# Fitting a minibinder to a tail assembly chaperone

How does a small protein cover a greasy surface that has charges scattered through it? The site on this tail assembly chaperone is mostly helical and mixes methionines, valines and a tryptophan with lysines and acidic residues. A binder must shield the nonpolar atoms while leaving each charge access to water or a polar partner.

Target sequence: MADIIINGTSYPLKFGMKFLREVNKRNVVPVEGMKGVTENVGMKWMIAELMDNSVEALADAIFTANKTESPRLTLPEIDEFLDSEETDIDGVFNDVIGFLEKANATKRLVQDMKDMVAKKKAEMELEDEII

Starting design, a minibinder of 85 residues: DKKEKKLKKFEKLIKLREELRKVPPKIGGKKKNKKIILEIRIDIFLEIFIIALEEDIDDIKTFRKALKILEKNSKKFLKEIEEDD

Nothing here has been tested at the bench: the structures and all changes in binding come from computation.

The binder's second helix makes most of the starting contacts, running from the target's Met124 past Trp45 to Met34, with support from the third helix and the loops. Each round edits the parent, meaning the best design so far, and every edit is in the binder.

## Round 1: K34H

K34H, in the second helix, gives a better predicted binder and becomes the parent. Lys34 only grazes the target's Asp52, whereas histidine rests against it and forms a hydrogen bond. The compact ring may hold its polar group in place more readily than a flexible lysine does. The gain comes even though the binder's Arg41 loses its salt bridge to that aspartate.

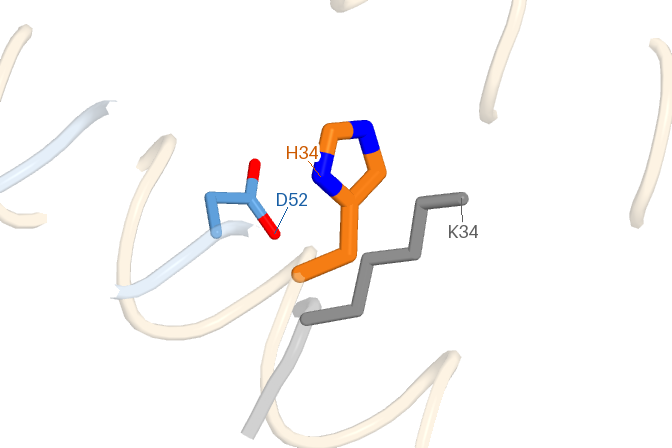
K34H beside target Asp52, with the old side chain in gray, the new one in orange and target residues in blue. Here and below, any dashes link polar atoms that lie close in one sampled model; the text counts only contacts that most of the models share.

## Round 2: K32H and A52V

With K32H and A52V, both in the second helix, the design ranks lower, so the parent stays. Lys32 lies against target Met124 and pairs with Glu125; the shorter histidine loses that salt bridge and only skims Lys121 and Met124. Valine keeps alanine's contact with target Met34, but binder Ile48 leaves target Thr38. Either edit could be responsible.

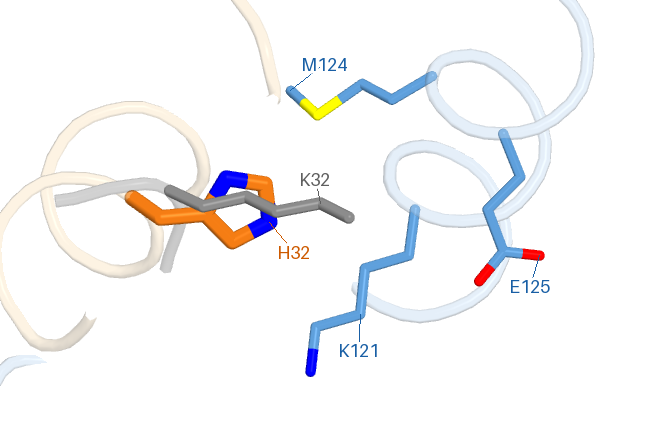
K32H with target Lys121, Met124 and Glu125.

## Round 3: K35E

K35E is computed to be strongly unfavorable and is dropped. In the parent, this second-helix lysine leans on target Met124; with glutamate, the complex cannot be modelled reliably. One plausible cause is that a negative charge sits badly near the target's Glu125 and Asp128.

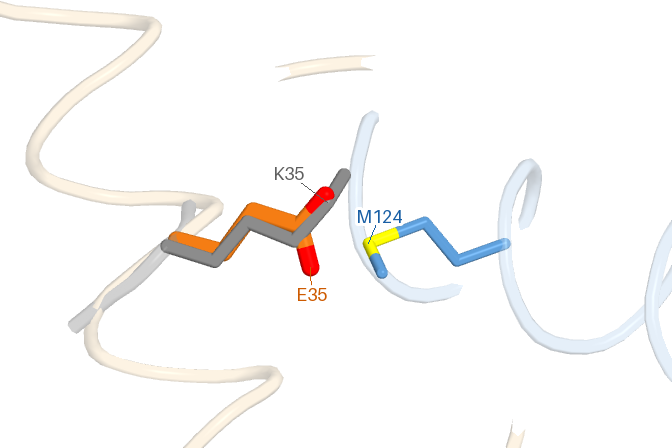
K35E next to target Met124.

## Round 4: I36A

I36A leaves the ranking essentially unchanged, and the parent is kept. From the second helix, Ile36 touches target Val117, Lys120, Lys121 and Met124, while alanine reaches only Lys120. Elsewhere, binder Asn33 settles against target Lys121 and binder Arg41 hydrogen-bonds to the backbone of target Trp45, although binder Ile48 leaves target Val41. These adjustments may offset the loss: a well-connected residue is not necessarily indispensable.

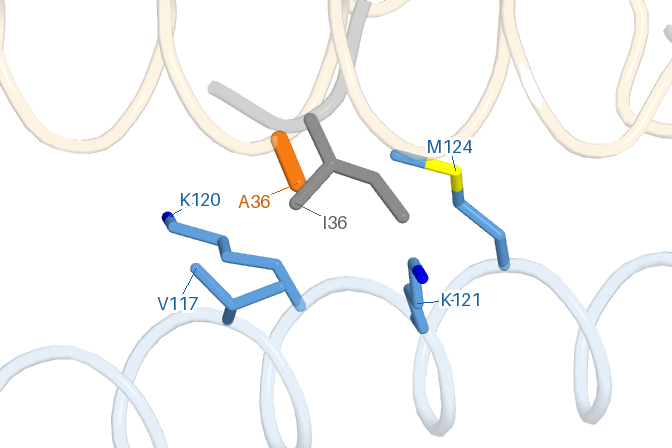
I36A among target Val117, Lys120, Lys121 and Met124.

## Round 5: I48N

I48N makes a poorer predicted binder and is discarded. Ile48, further along the second helix, nestles among target Met34, Thr38 and Val41. Asparagine keeps the last two, but both it and binder Ala52 lose Met34, while binder Ile44 gains target Lys44. Placing an amide in this largely nonpolar patch probably sacrifices its hydration without supplying a hydrogen bond in return.

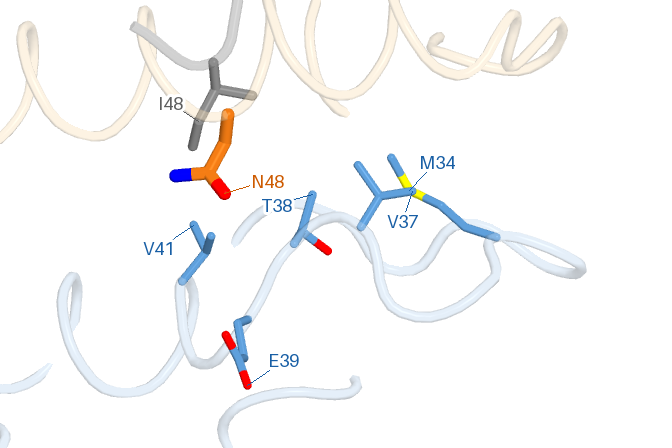
I48N with target Met34, Val37, Thr38, Glu39 and Val41.

## Round 6: I37R and T62Y

The pair I37R and T62Y ranks far lower and is not kept. In the parent, Ile37 of the second helix contacts target Ala48 and Asp52, and Thr62 of the third meets target Val29. The variant has no trustworthy bound structure to inspect. Both replacements are larger and could crowd the interface, but their effects cannot be separated.

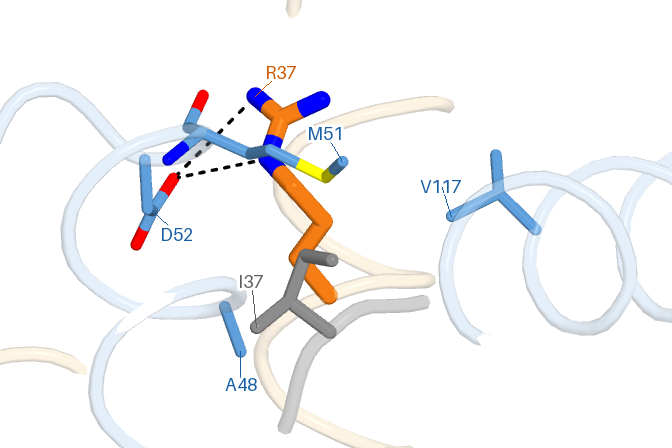
I37R near target Ala48, Met51, Asp52 and Val117.

## Round 7: I36S and A52S

Combining I36S with A52S yields a much poorer predicted binder, and the parent stands. Serines replace the nonpolar groups facing target Val117 and Met124 at one end of the second helix and target Met34 at the other, and the binder's placement becomes uncertain. Since alanine is tolerated at position 36, lost bulk there seems insufficient as an explanation. Added polarity at either site, or a less stable helix, may matter more.

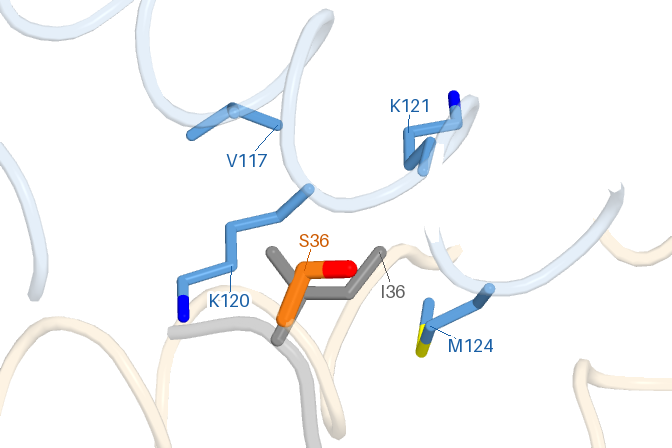
I36S facing target Val117, Lys120, Lys121 and Met124.

## Round 8: P25S and K32R

Together, P25S and K32R are computed to be favorable, and both are carried forward. In the loop before the second helix, serine preserves proline's contact with target Met124 and adds side-chain and backbone hydrogen bonds to Asp128. Proline has neither a hydroxyl nor a backbone NH to offer. Arg32 also stays on Met124, though this structure lacks the lysine's salt bridge to Glu125, and binder Arg21 gains one to target Glu127. The new polar contacts may explain the improvement, but neither edit can be credited alone.

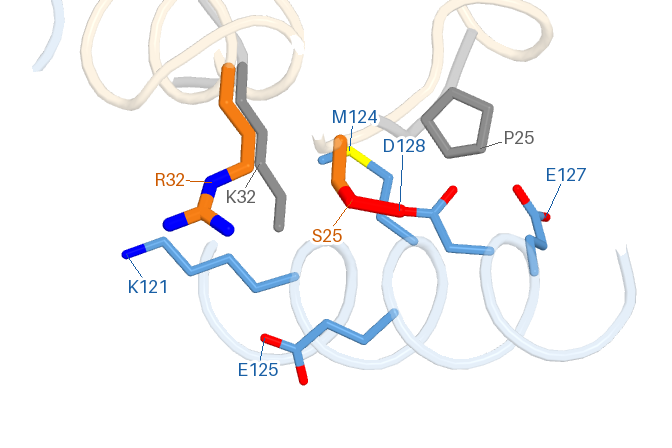
P25S and K32R with target Lys121, Met124, Glu125, Glu127 and Asp128.

## Round 9: R21K

R21K, in the first helix, ranks higher and gives the new parent. Arginine forms a salt bridge with target Glu127, yet lysine makes no lasting contact with the target. The contacts do not explain the gain, although they suggest that this ion pair is dispensable.

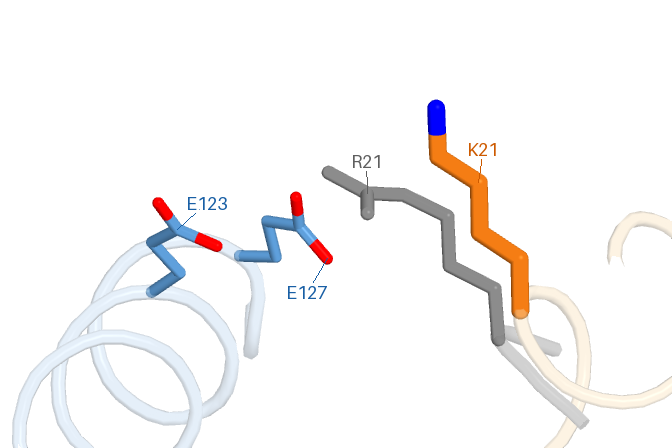
R21K near target Glu123 and Glu127.

## Round 10: A52L

A52L is a poorer predicted binder, so alanine remains. Both side chains touch target Met34, but with leucine, binder Glu47 loses target Val37, binder Ile48 loses Met34, and binder Ile57 loses target Gly33. The extra bulk probably props this end of the helix away from the surface, a reading compatible with the earlier valine variant.

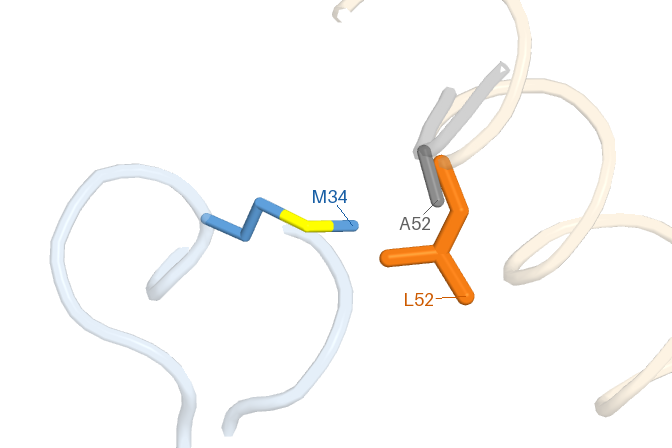
A52L against target Met34.

## Round 11: V23R

The loop edit V23R is computed to be unfavorable and is left behind. Valine just brushes target Met124, and arginine finds no consistent partner. Binder Ile48 gains target Val37 while binder Ile37 loses target Met51. This small exchange offers no clear reason for the decline.

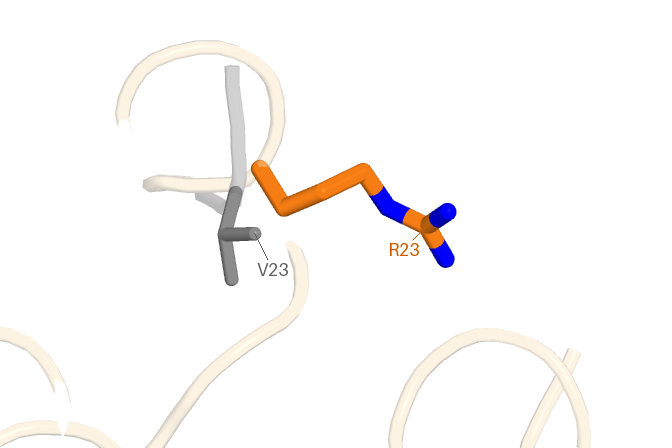
V23R, with no target residue close enough to be drawn.

## Round 12: N33Q and E47A

N33Q with E47A ranks much lower, leaving the parent in place. Both sit in the second helix. Asn33 hydrogen-bonds to the backbone of target Met51, whereas the longer glutamine makes only glancing contact with Met51 and Val117. Alanine gives up Glu47's contact with target Val37. Nearby nonpolar packing also rearranges, with binder Phe45 leaving target Val28 and binder Phe63 meeting target Val29. The lost hydrogen bond is a reasonable suspect, but it is not tested alone.

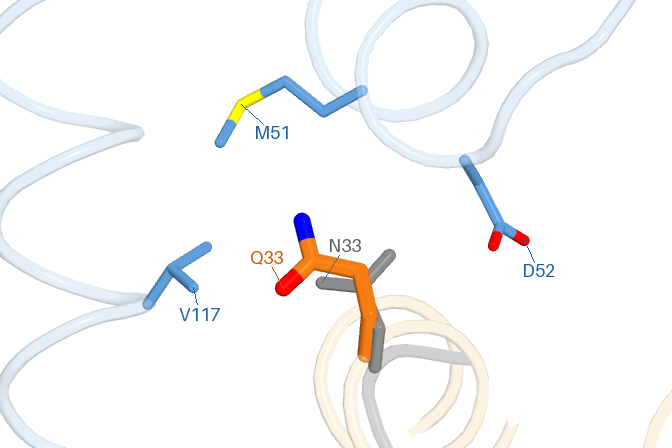
N33Q beside target Met51, Asp52 and Val117.

## Round 13: I37V and F45Y

I37V and F45Y, again in the second helix, are jointly computed to be very unfavorable, and neither is retained. Valine, one carbon shorter than isoleucine, keeps target Ala48 and Asp52 but misses Met51. Tyrosine keeps phenylalanine's contact with target Trp45 but loses Val28, and binder Ala66 leaves target Asn27. These conservative-looking edits may disturb a close fit, though the share of each is unknown.

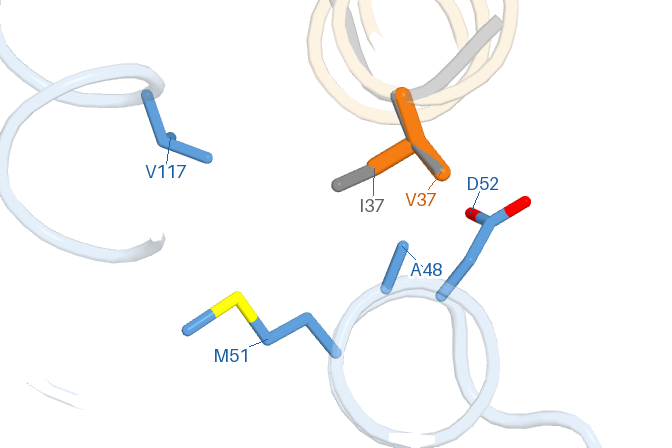
I37V with target Ala48, Met51, Asp52 and Val117.

## Round 14: A66I

A66I, in the third helix, ranks lower and is set aside. Alanine fits against target Asn27 and Trp45; isoleucine retains only Trp45. Binder Phe45 also loses both target Val28 and Trp45, suggesting that the branched side chain displaces a useful aromatic neighbor.

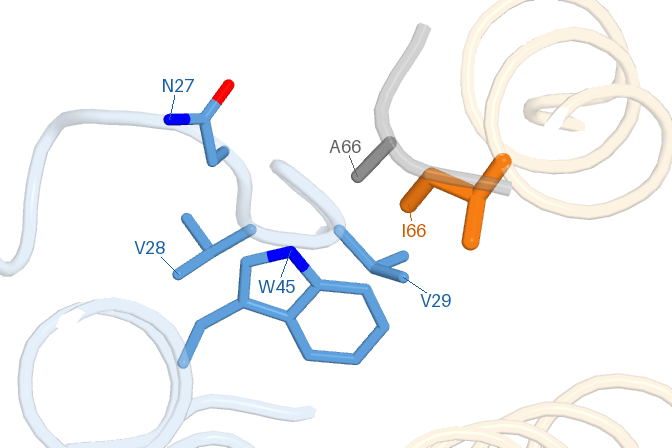
A66I among target Asn27, Val28, Val29 and Trp45.

## Round 15: I40Y

I40Y produces a far poorer predicted binder and is not adopted. Ile40, midway along the second helix, sits against target Met116, Val117 and Lys120. Tyrosine keeps Met116 but reaches toward Ala48 and Met113 instead of the other two. Target Lys120 also loses its contact with binder Glu39 and its salt bridge with binder Asp43. The ring appears too large to fit without upsetting these neighbors.

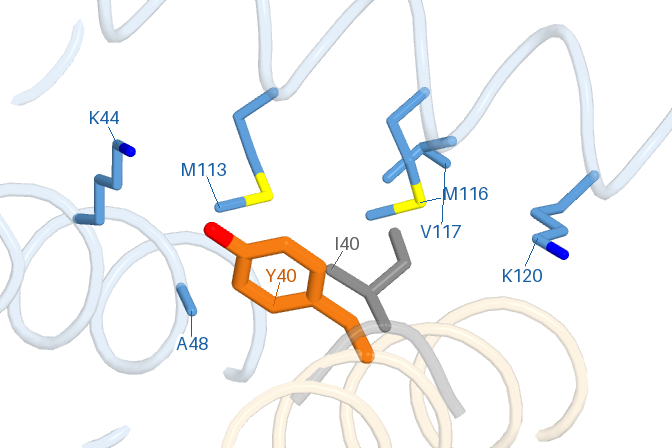
I40Y with target Lys44, Ala48, Met113, Met116, Val117 and Lys120.

## Round 16: R41L

R41L is computed to be favorable and is kept. In the second helix, Arg41 lies across target Trp45 and Ala48 and forms a salt bridge with Glu49. Leucine gives up the bridge but retains both nonpolar contacts. Binder Ile69 now meets Trp45 and binder Ile48 gains target Val37, though binder Ile37 loses target Met51. Leucine probably covers this patch without the cost of partly burying a charge.

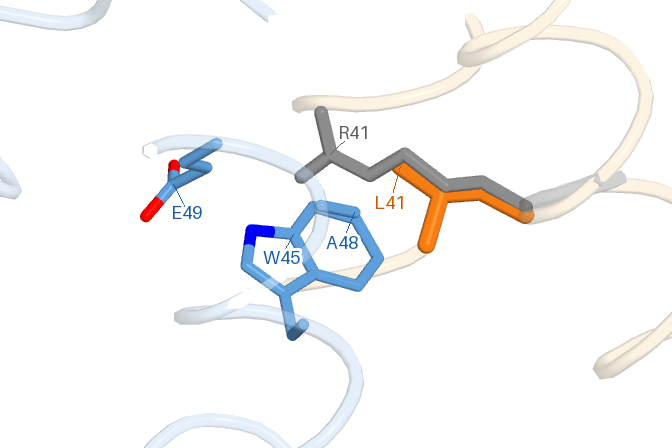
R41L beside target Trp45, Ala48 and Glu49.

## The resulting design

The best design overall carries R21K, P25S, K32R, K34H and R41L. It ranks far higher than the start, and its interface is predicted with confidence.

Final sequence: DKKEKKLKKFEKLIKLREELKKVPSKIGGKKRNHKIILEILIDIFLEIFIIALEEDIDDIKTFRKALKILEKNSKKFLKEIEEDD

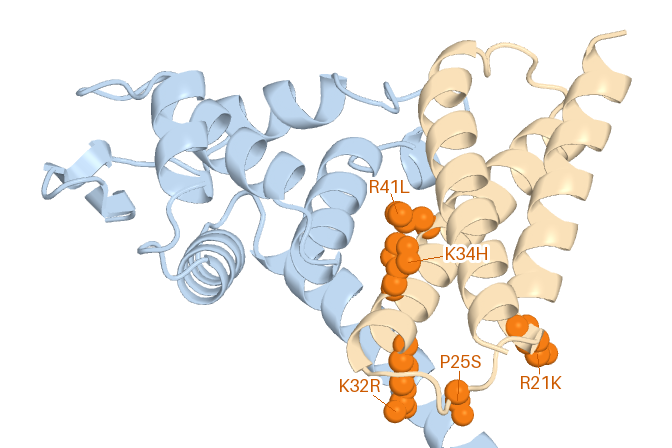
The whole final complex, with the target in pale blue, the binder in pale orange and side chains that differ from the start as orange spheres.

## What this target wants from a binder

The predictions favor a closely fitted, nonpolar face on the binder's second helix. Ile40 lies against target Met116 and Val117, Leu41 and Phe45 cover target Trp45, and Ile48 meets the patch around target Met34. Ile37 contacts target Ala48, although the evidence for it, as for Phe45, comes from paired edits. Binder positions 52 and 66 appear to need small side chains, while position 36 accepts either isoleucine or alanine.

Around this core, the predictions favor well-placed polar groups: His34 at target Asp52 and, less certainly, Ser25 at target Asp128 and Asn33 at the backbone of target Met51. Lys35 and Arg32 suit the region around target Met124, with Arg32 reaching Glu125 in the final structure.

The computed results argue against a negative charge at binder position 35, an amide at 48, arginine at 23, and added bulk at 40, 52 or 66. They also caution against preserving every salt bridge, since the edits at positions 21 and 41 each give one up and improve predicted binding.